A binder for this site on the lysozyme inhibitor LprI-like N-terminal domain-containing protein, a bacterial target, has to cover a chemically mixed surface. Small and aliphatic side chains lie among acids, amides and bases on a mostly helical face, so burying the nonpolar groups risks stripping water from their polar neighbours.

Target sequence: MKLTKGALAFFLFLNYLSPASAETQYELNKAACDQLQKSDNSLNKVYQQVIARYKDDQTFISQFTTAQKKWIAFRDAYVASMYIPQYKESYGSVLPMCQCYMLEHITLDRIKQLQVWLDGVAEGDVCVGSVKS

Starting minibinder, 92 residues: MTLEELYKEVLKELEKIVKIYEKGESPVIAIIKLQGELDYEAEIAESEDAKELGNIFFELLHKAMMGEDIREAVEKARKFAEKLLKKVKERE

Predicted complex (target, then binder):
């Protein structure tokens, strides 16, 4: 390899800068928690759509709201049980990423559960309860 | 960002967290995101003070996730961030 003044050093310097596309663990943590925020926004949207669809049934609304509040409390406490403050040092720098991934996955499953209240259940399902068709 | 900018942002975001909590909504996602940024900036700055604030935030987050009353933990975080902001301004 011929080394010329500036030009080849310039080339080698550019090659060393190319790995700047690699993400740090903190950037991965931020991305995971941004995705969690998007899923929580989607959950709130679906929840509000169910509230609107059932707006004339205040008894249902009261019980559905109670169920949703208890579900949020469950989601948060379940993930908290996985990551205990006394053991913080053992989890390492992936901790925020993992917390947000777990919260997002549970939230996406809840969106599917709530969507049933908008889509209805299959014809002939005798366990439909109060779900509208 | 600078530590002064970080502590100002922490104080601003703590106000947002309190508003979410007072509405009866879960502040967990807002707390996690702020904790993640705080821990990152504390590591970059190699600041022992900012790392201590991060530890306070992890306890705040855990209380929030367990459904415990967070008002004392928020006040502890606010007072400590205000102390750190004053300390950084005096050195500059």
């Amino acid at each position: 390899m011929k080394l010329t003044k500036g030009a080849l050093a310039f080339f080698l310097f550019l090659n060393y800068l190319s790995p700047a596309s690699a993400e740090t663990q903190y950037e991965l943590n931020k991305a995971a928690c941004d995705q969690l925020q998007k899923s929580d926004n989607s959950l709130n949207k679906v929840y509000q759509q169910v509230i609107a669809r059932y707006k004339d049934d205040q008894t249902f609304i009261s019980q559905f709201t109670t169920a949703q509040k208890k579900w949020i409390a469950f989601r948060d406490a379940y993930v908290a049980s996985m990551y205990i403050p006394q053991y913080k040092e053992s989890y390492g720098s992936v901790l925020p990423m993992c917390q947000c991934y777990m919260l997002e996955h549970i939230t996406l499953d809840r969106i599917k559960q709530l969507q049933v209240w908008l889509d209805g259940v299959a014809e002939g399902d005798v366990c439909v309860g109060s779900v509208k068709s | 960002m600078t530590l002064e900018e970080l502590y100002k942002e922490v104080l601003k975001e703590l106000e947002k967290i309190v508003k979410i909590y007072e509405k009866g909504e879960s502040p967990v996602i807002a707390i996690i995101k702020l904790q993640g940024e705080l821990d990152y900036e504390a590591e970059i700055a190699e600041s022992e003070d900012a790392k201590e604030l991060g530890n306070i935030f992890f306890e705040l987050l855990h209380k929030a996730m367990m459904g415990e009353d967070i008002r004392e933990a928020v006040e502890k975080a606010r007072k400590f961030a205000e102390k750190l902001l004053k300390k950084v301004k005096e050195r500059e």

Nothing was measured in a laboratory; the structures and the effect of each change were all computed.

In the starting model, the binder's loop residue Ser26 hydrogen-bonded to target Asp76. Binder helix 2 presented Val28, Ile29, Ile32, Lys33 and Tyr40 to the target, and helix 3 presented Asn55, Phe58, His62, Met65 and Met66. Each design was made from, and compared with, the current lead, which was initially the starting sequence.

## Design 1: Met65Glu/Met66Arg

Met65Glu/Met66Arg, in binder helix 3, produced a large predicted loss. Met65 had lain against target Asp76, Val79, Ala80 and Leu103, with a backbone hydrogen bond to Ala77, while Met66 covered target Ala77 and Ala80. Glu65 kept only the Ala80 contact, and Arg66 found no stable partner. The binder shifted, giving up contacts with target Gln37, Cys100 and Pro85. Charged side chains probably suited this largely nonpolar patch poorly, although neither change was tested alone.

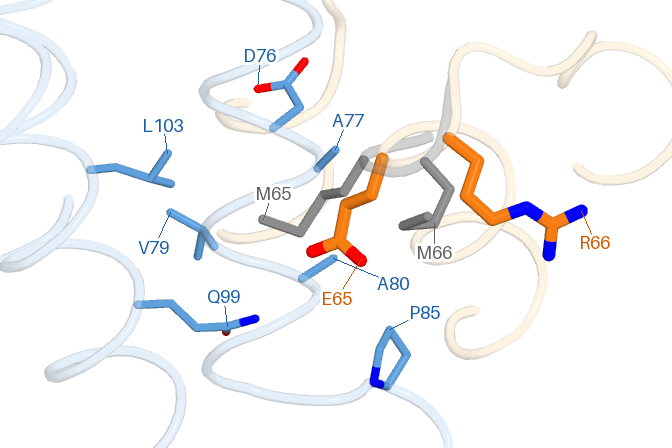
Met65Glu/Met66Arg, with old side chains in gray, new ones in orange, and target residues including Asp76, Ala77, Val79, Ala80 and Leu103 in blue. In every panel, a dashed line is a polar contact in that particular model; only those that persist from model to model count as bonds in the text.

## Design 2: Tyr40Phe/Asn55Gln

Tyr40Phe/Asn55Gln ranked lower than the current lead. In binder helix 2, Phe40 retained the tyrosine's contact with target Tyr26 and also reached Ala22 and Glu23. In helix 3, Gln55 lost the hydrogen bond that asparagine had made to target Lys88. That loss may have outweighed the added packing, but the pair could not separate the two effects.

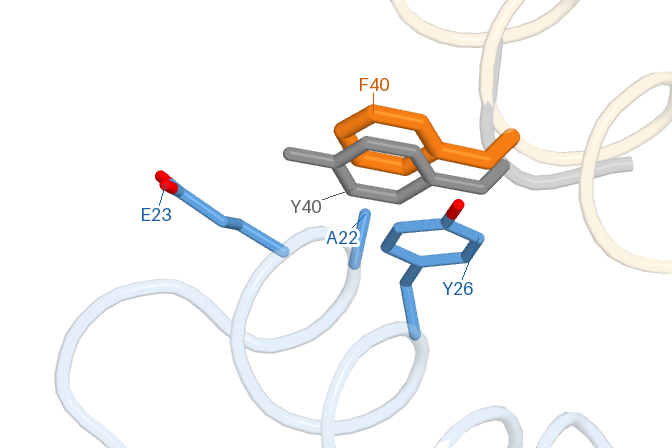
Tyr40Phe beside target Ala22, Glu23 and Tyr26.

## Design 3: Ile32Leu/Tyr40Glu

With Ile32Leu/Tyr40Glu, both in binder helix 2, computed binding stayed about level. Leu32 met target Cys100 as isoleucine had, and Glu40 still rested on target Tyr26. Leucine preserves the size and aliphatic character of isoleucine, whereas glutamate differs greatly from tyrosine, suggesting that position 40 did not require a ring.

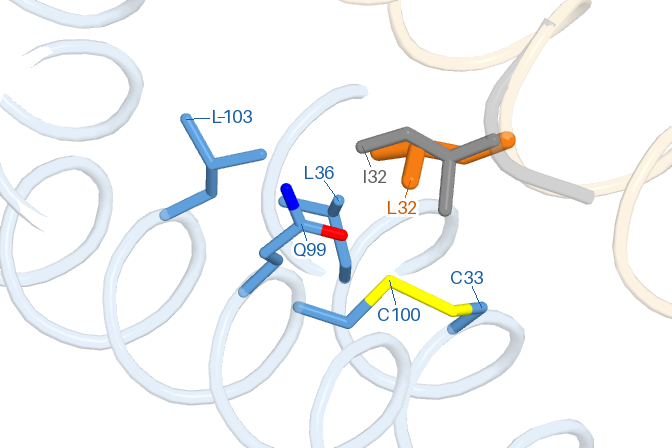
Ile32Leu with target Cys33, Leu36, Gln99, Cys100 and Leu103.

## Design 4: Ile32Tyr

Predicted binding was weaker with Ile32Tyr. The tyrosine kept the contact with target Cys100, added Gln99 and Leu103, and hydrogen-bonded to Gln99. However, binder Lys33 exchanged its salt bridge to target Asp34 for packing against Gln37, and binder Met65 left target Leu103. The bulkier ring appeared to gain its contacts at its neighbours' expense.

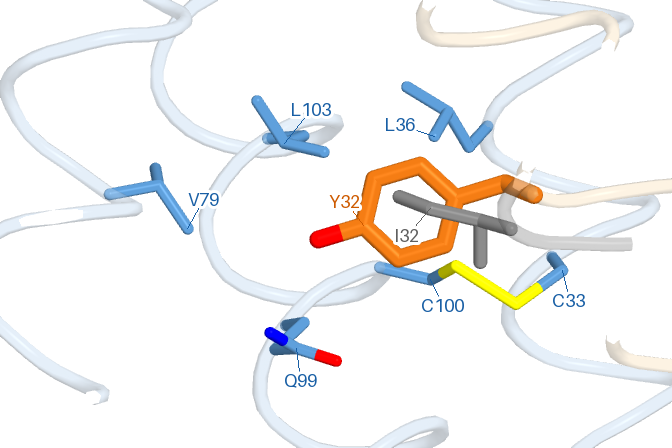
Ile32Tyr among target Cys33, Leu36, Val79, Gln99, Cys100 and Leu103.

## Design 5: Asp39Ile

Asp39Ile left the ranking essentially unchanged. Neither side chain at this position in binder helix 2 engaged the target consistently, so the added hydrophobic surface presumably had nothing to bury itself against.

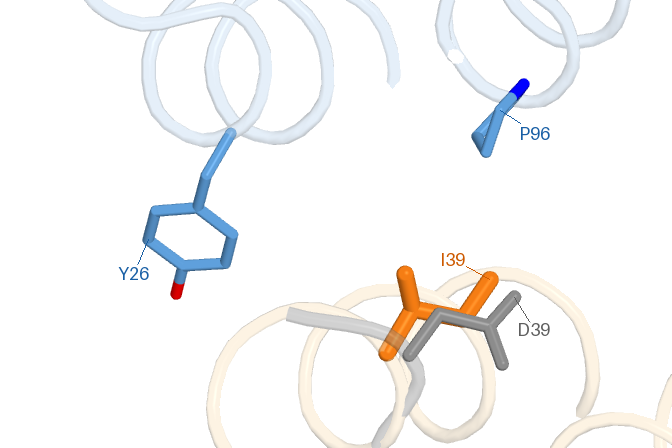
Asp39Ile, shown with target Tyr26 and Pro96.

## Design 6: Glu43Asn

Glu43Asn, further along binder helix 2, gave neither a predicted gain nor a loss. The glutamate had no regular partner, whereas asparagine touched target Tyr26, which binder Tyr40 no longer did. Binder Ile32 and Lys33 also picked up target Cys33 and Gln37, respectively, without evident benefit.

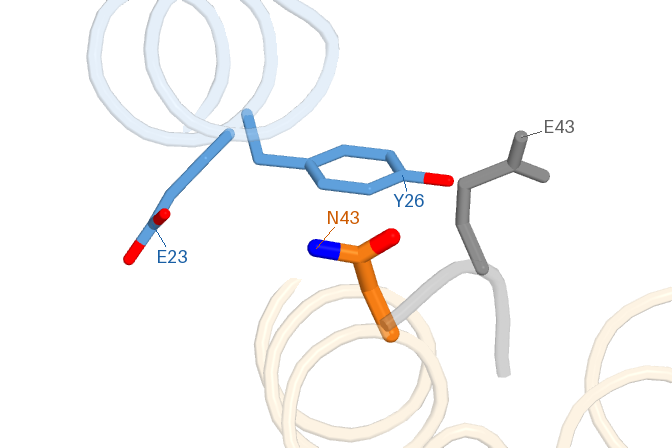
Glu43Asn near target Glu23 and Tyr26.

## Design 7: Ser47Asp

The Ser47Asp design ranked alongside the current lead. This binder loop position lay away from the target and made no lasting contact as either residue, which probably explains why the extra charge mattered little.

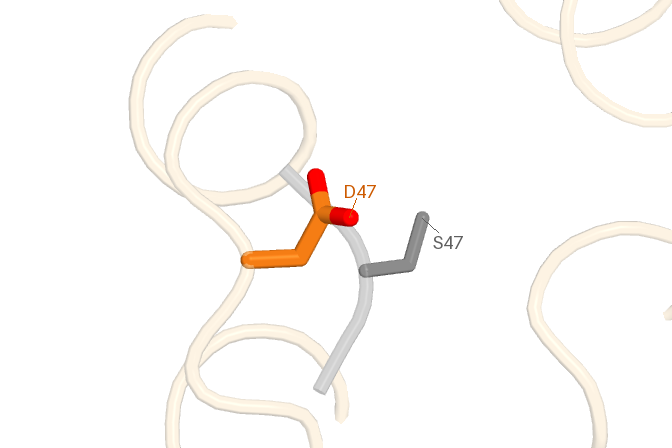
Ser47Asp, with no target residue near enough to be drawn.

## Design 8: Val28Gln/His62Glu

Val28Gln/His62Glu ranked far worse. In the current lead, Val28 of binder helix 2 sat against target Asp76, and His62 of helix 3 against target Ala80 and Pro85. The variant could not be placed reliably on the target, so its contacts could not be interpreted. Burying an amide and a carboxylate at these sites may have been costly, but the share of each was unresolved.

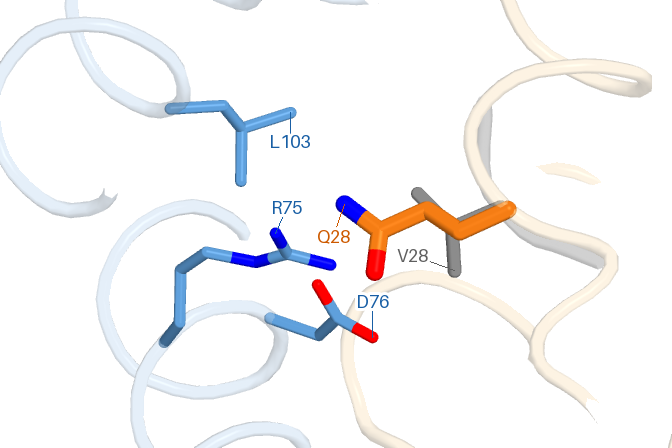
Val28Gln, overlaid on the earlier design's pose, with target Arg75, Asp76 and Leu103.

## Design 9: Met66Trp

Met66Trp made no appreciable difference to predicted binding. In binder helix 3, the indole covered target Ala77 and Ala80, as methionine had, and extended to Ser81. It seemed largely to duplicate existing packing, and the starting sequence remained the current lead.

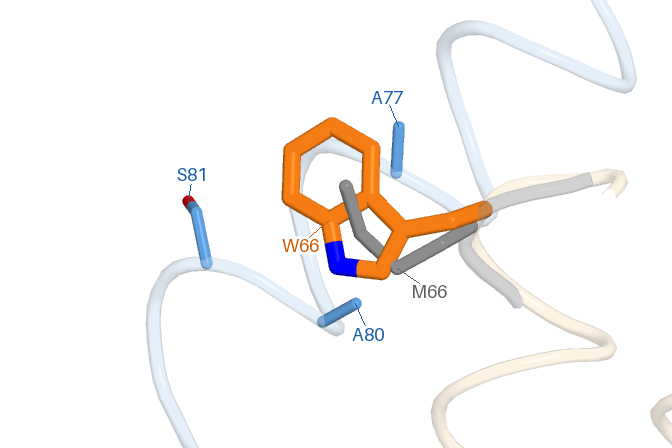
Met66Trp against target Ala77, Ala80 and Ser81.

## Design 10: Tyr40Ile/His62Ile

Computed binding held roughly steady with Tyr40Ile/His62Ile. Binder Ile40 maintained the contact with target Tyr26, again pointing to a permissive position. Binder Ile62 kept target Pro85 but traded Ala80 for Gln86. Elsewhere, binder Ile32 gained target Gln99, while binder Ile29, Met65 and Met66 lost target Gln37, Leu103 and Ala80, respectively. A branched nonpolar residue was thus tolerated at position 62 in this pairing.

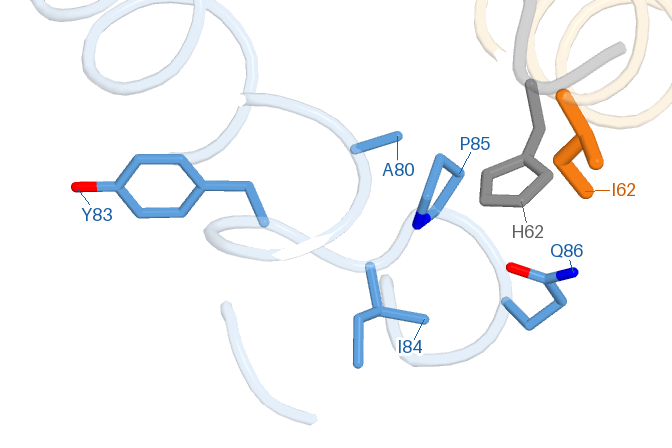
His62Ile with target Ala80, Tyr83, Ile84, Pro85 and Gln86.

## Design 11: His62Phe

His62Phe brought a predicted gain and became the current lead. Phenylalanine touched the same target residues as histidine, Ala80 and Pro85, while binder Met65 lost target Leu103 and binder Met66 lost target Ala80. The contacts alone therefore did not explain the gain. A plausible reason is that a phenyl ring sheds water more readily than an imidazole and better matches the hydrocarbon faces of alanine and proline.

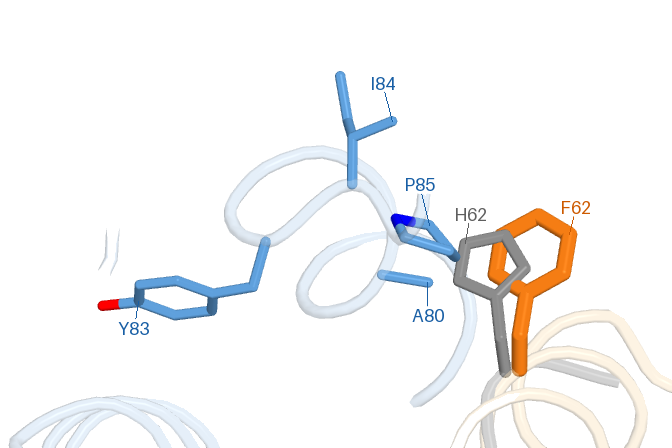
His62Phe beside target Ala80, Tyr83, Ile84 and Pro85.

## Design 12: Ile29Tyr

Ile29Tyr sent computed binding sharply down. In binder helix 2, isoleucine had fitted against target Leu36, Gln37 and Asp40; tyrosine retained Leu36 and Gln37. Binder Ser26 and Val28 both parted from target Asp76, and the salt bridge from binder Lys33 to target Asp34 broke. New helix 3 contacts with target Tyr83, Ile84 and Pro85 did not compensate. The ring was probably too large to let the start of helix 2 seat closely.

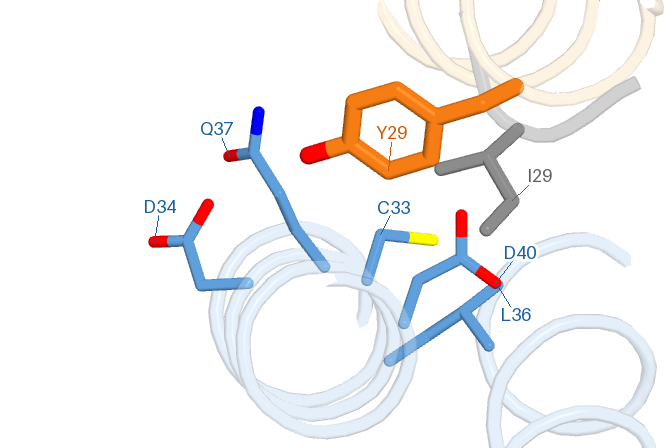
Ile29Tyr with target Cys33, Asp34, Leu36, Gln37 and Asp40.

## Design 13: Val28Tyr

Val28Tyr ranked worse than the current lead. Where valine had rested on target Asp76, tyrosine hydrogen-bonded to target Arg75 and touched Leu103, and binder helix 2 gained contacts with target Pro96, Cys33 and Tyr26. Yet the hydrogen bond from binder Ser26 to target Asp76 disappeared, as did the backbone bond between binder Met65 and target Ala77. A compact residue here may help to preserve those bonds.

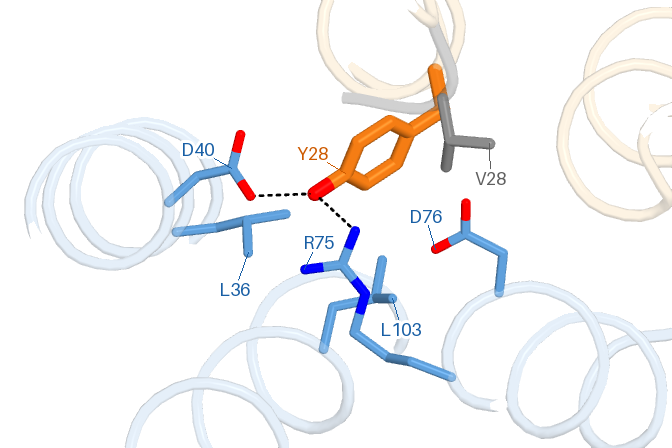
Val28Tyr among target Leu36, Asp40, Arg75, Asp76 and Leu103.

## Design 14: Met66Trp with Phe62 present

Met66Trp, now made alongside binder Phe62, ranked higher and was carried forward. Methionine in this background touched only target Ala77, whereas tryptophan spanned Ala77, Ala80 and Ser81. The same change had been neutral in design 9, where methionine already reached Ala80. The indole may have mattered more here because it restored coverage that had lapsed.

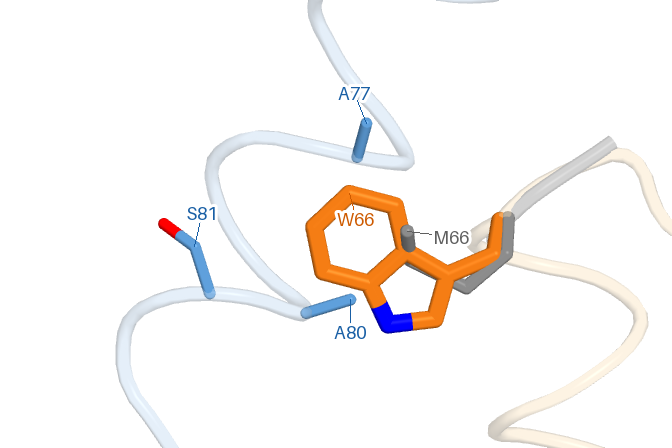
Met66Trp with target Ala77, Ala80 and Ser81.

## Design 15: Asn55Gln

On its own, Asn55Gln weakened predicted binding. The hydrogen bond from binder helix 3 to target Lys88 gave way to glancing contact with Lys88 and Glu89. Glutamine has the same amide on a chain one methylene longer, which probably misplaced it. This change could therefore also have contributed to the loss in design 2.

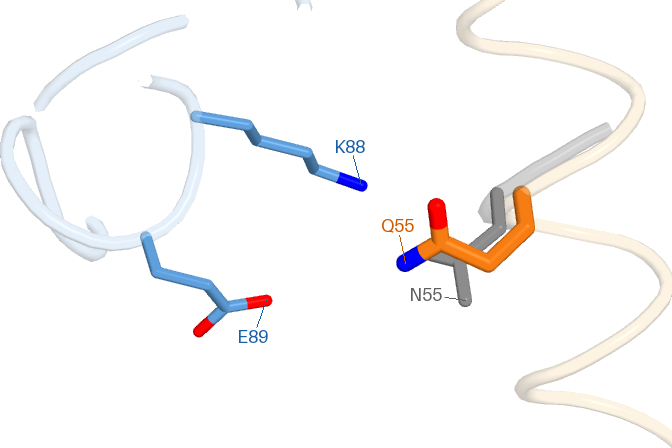
Asn55Gln near target Lys88 and Glu89.

## Design 16: Gln35Glu/Phe62Tyr

Computed binding went up with Gln35Glu/Phe62Tyr, and both changes entered the current lead. Binder Phe62 had by then contacted only target Pro85. Tyr62 lay against target Ala80, Tyr83 and Pro85, and hydrogen-bonded to the Tyr83 backbone and to Gln99. In binder helix 2, Gln35 had lacked a steady partner and Glu35 merely grazed target Lys88, whose hydrogen bond to binder Asn55 was lost. The new hydroxyl offered the likelier explanation, although neither change was isolated.

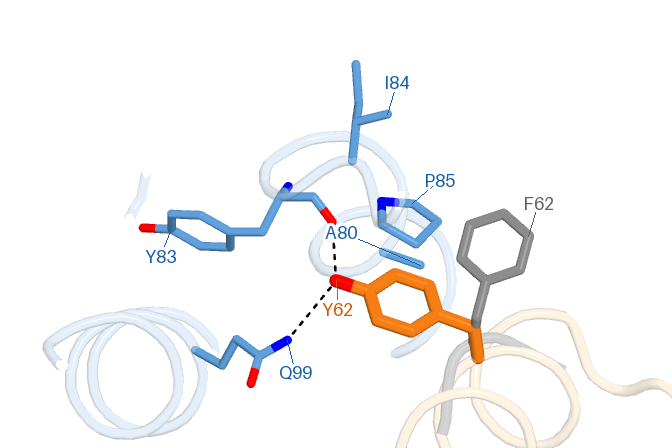
Phe62Tyr with target Ala80, Tyr83, Ile84, Pro85 and Gln99.

## Design 17: Ser26Gln

Ser26Gln caused a large predicted loss. Serine in this binder loop had hydrogen-bonded to target Asp76, whereas glutamine only brushed target Asp40. The binder moved, and its Tyr62 lost both hydrogen bonds and its packing against target Tyr83. A new salt bridge from binder Glu35 to target Lys88, with added contacts at target Pro96 and Cys33, did not offset this. The short serine apparently helped to position the whole interface.

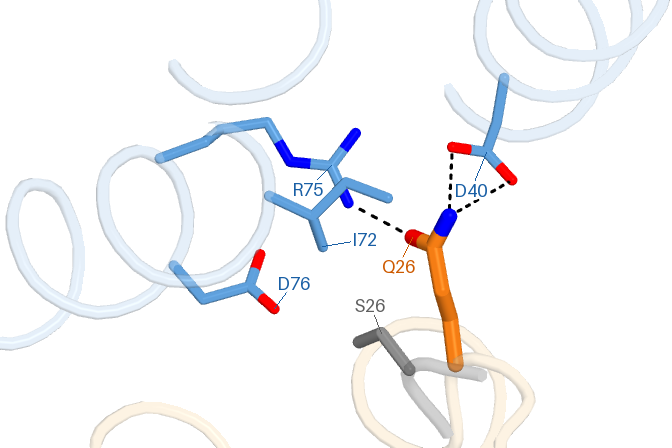
Ser26Gln with target Asp40, Ile72, Arg75 and Asp76.

## Final design and site preferences

The best design was design 16, which carried Gln35Glu/His62Tyr/Met66Trp relative to the start. It ranked far higher than the starting binder, and its interface was predicted with confidence.

Final sequence: MTLEELYKEVLKELEKIVKIYEKGESPVIAIIKLEGELDYEAEIAESEDAKELGNIFFELLYKAMWGEDIREAVEKARKFAEKLLKKVKERE

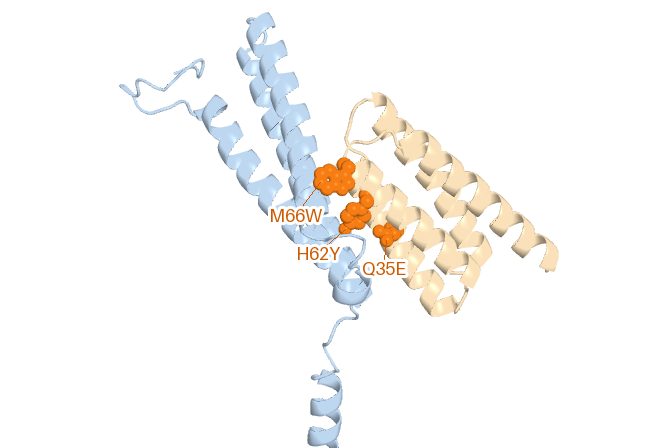
The final complex, with the target in pale blue, the binder in pale orange, and the side chains changed by Gln35Glu/His62Tyr/Met66Trp as orange spheres.

On binder helix 3, the predictions favored broad, largely nonpolar side chains facing the target from Asp76 to Pro85. Position 62 did best with a six-membered aromatic ring, ultimately a tyrosine (introduced with Glu35) whose hydroxyl could reach target Gln99 and the Tyr83 backbone. Tryptophan at 66 helped once phenylalanine had replaced His62. Binder Met65 covered target Val79 and Ala80, and binder Phe58, never varied, met target Pro85, Lys88 and Leu95.

Around binder helix 2, the predictions favored a compact fit: Ser26 bonded to target Asp76, aliphatic residues at 28, 29 and 32, and Lys33 paired with target Asp34. Binder positions 39, 40, 43 and 47 accepted substitutions without predicted benefit. The changes to avoid were tyrosine at 28, 29 or 32, glutamine at 26 or 55, and the polar or charged pairs tried at 28/62 and 65/66. Added contacts generally did not raise predicted binding when they came at the cost of the bonds to target Asp76 or Asp34.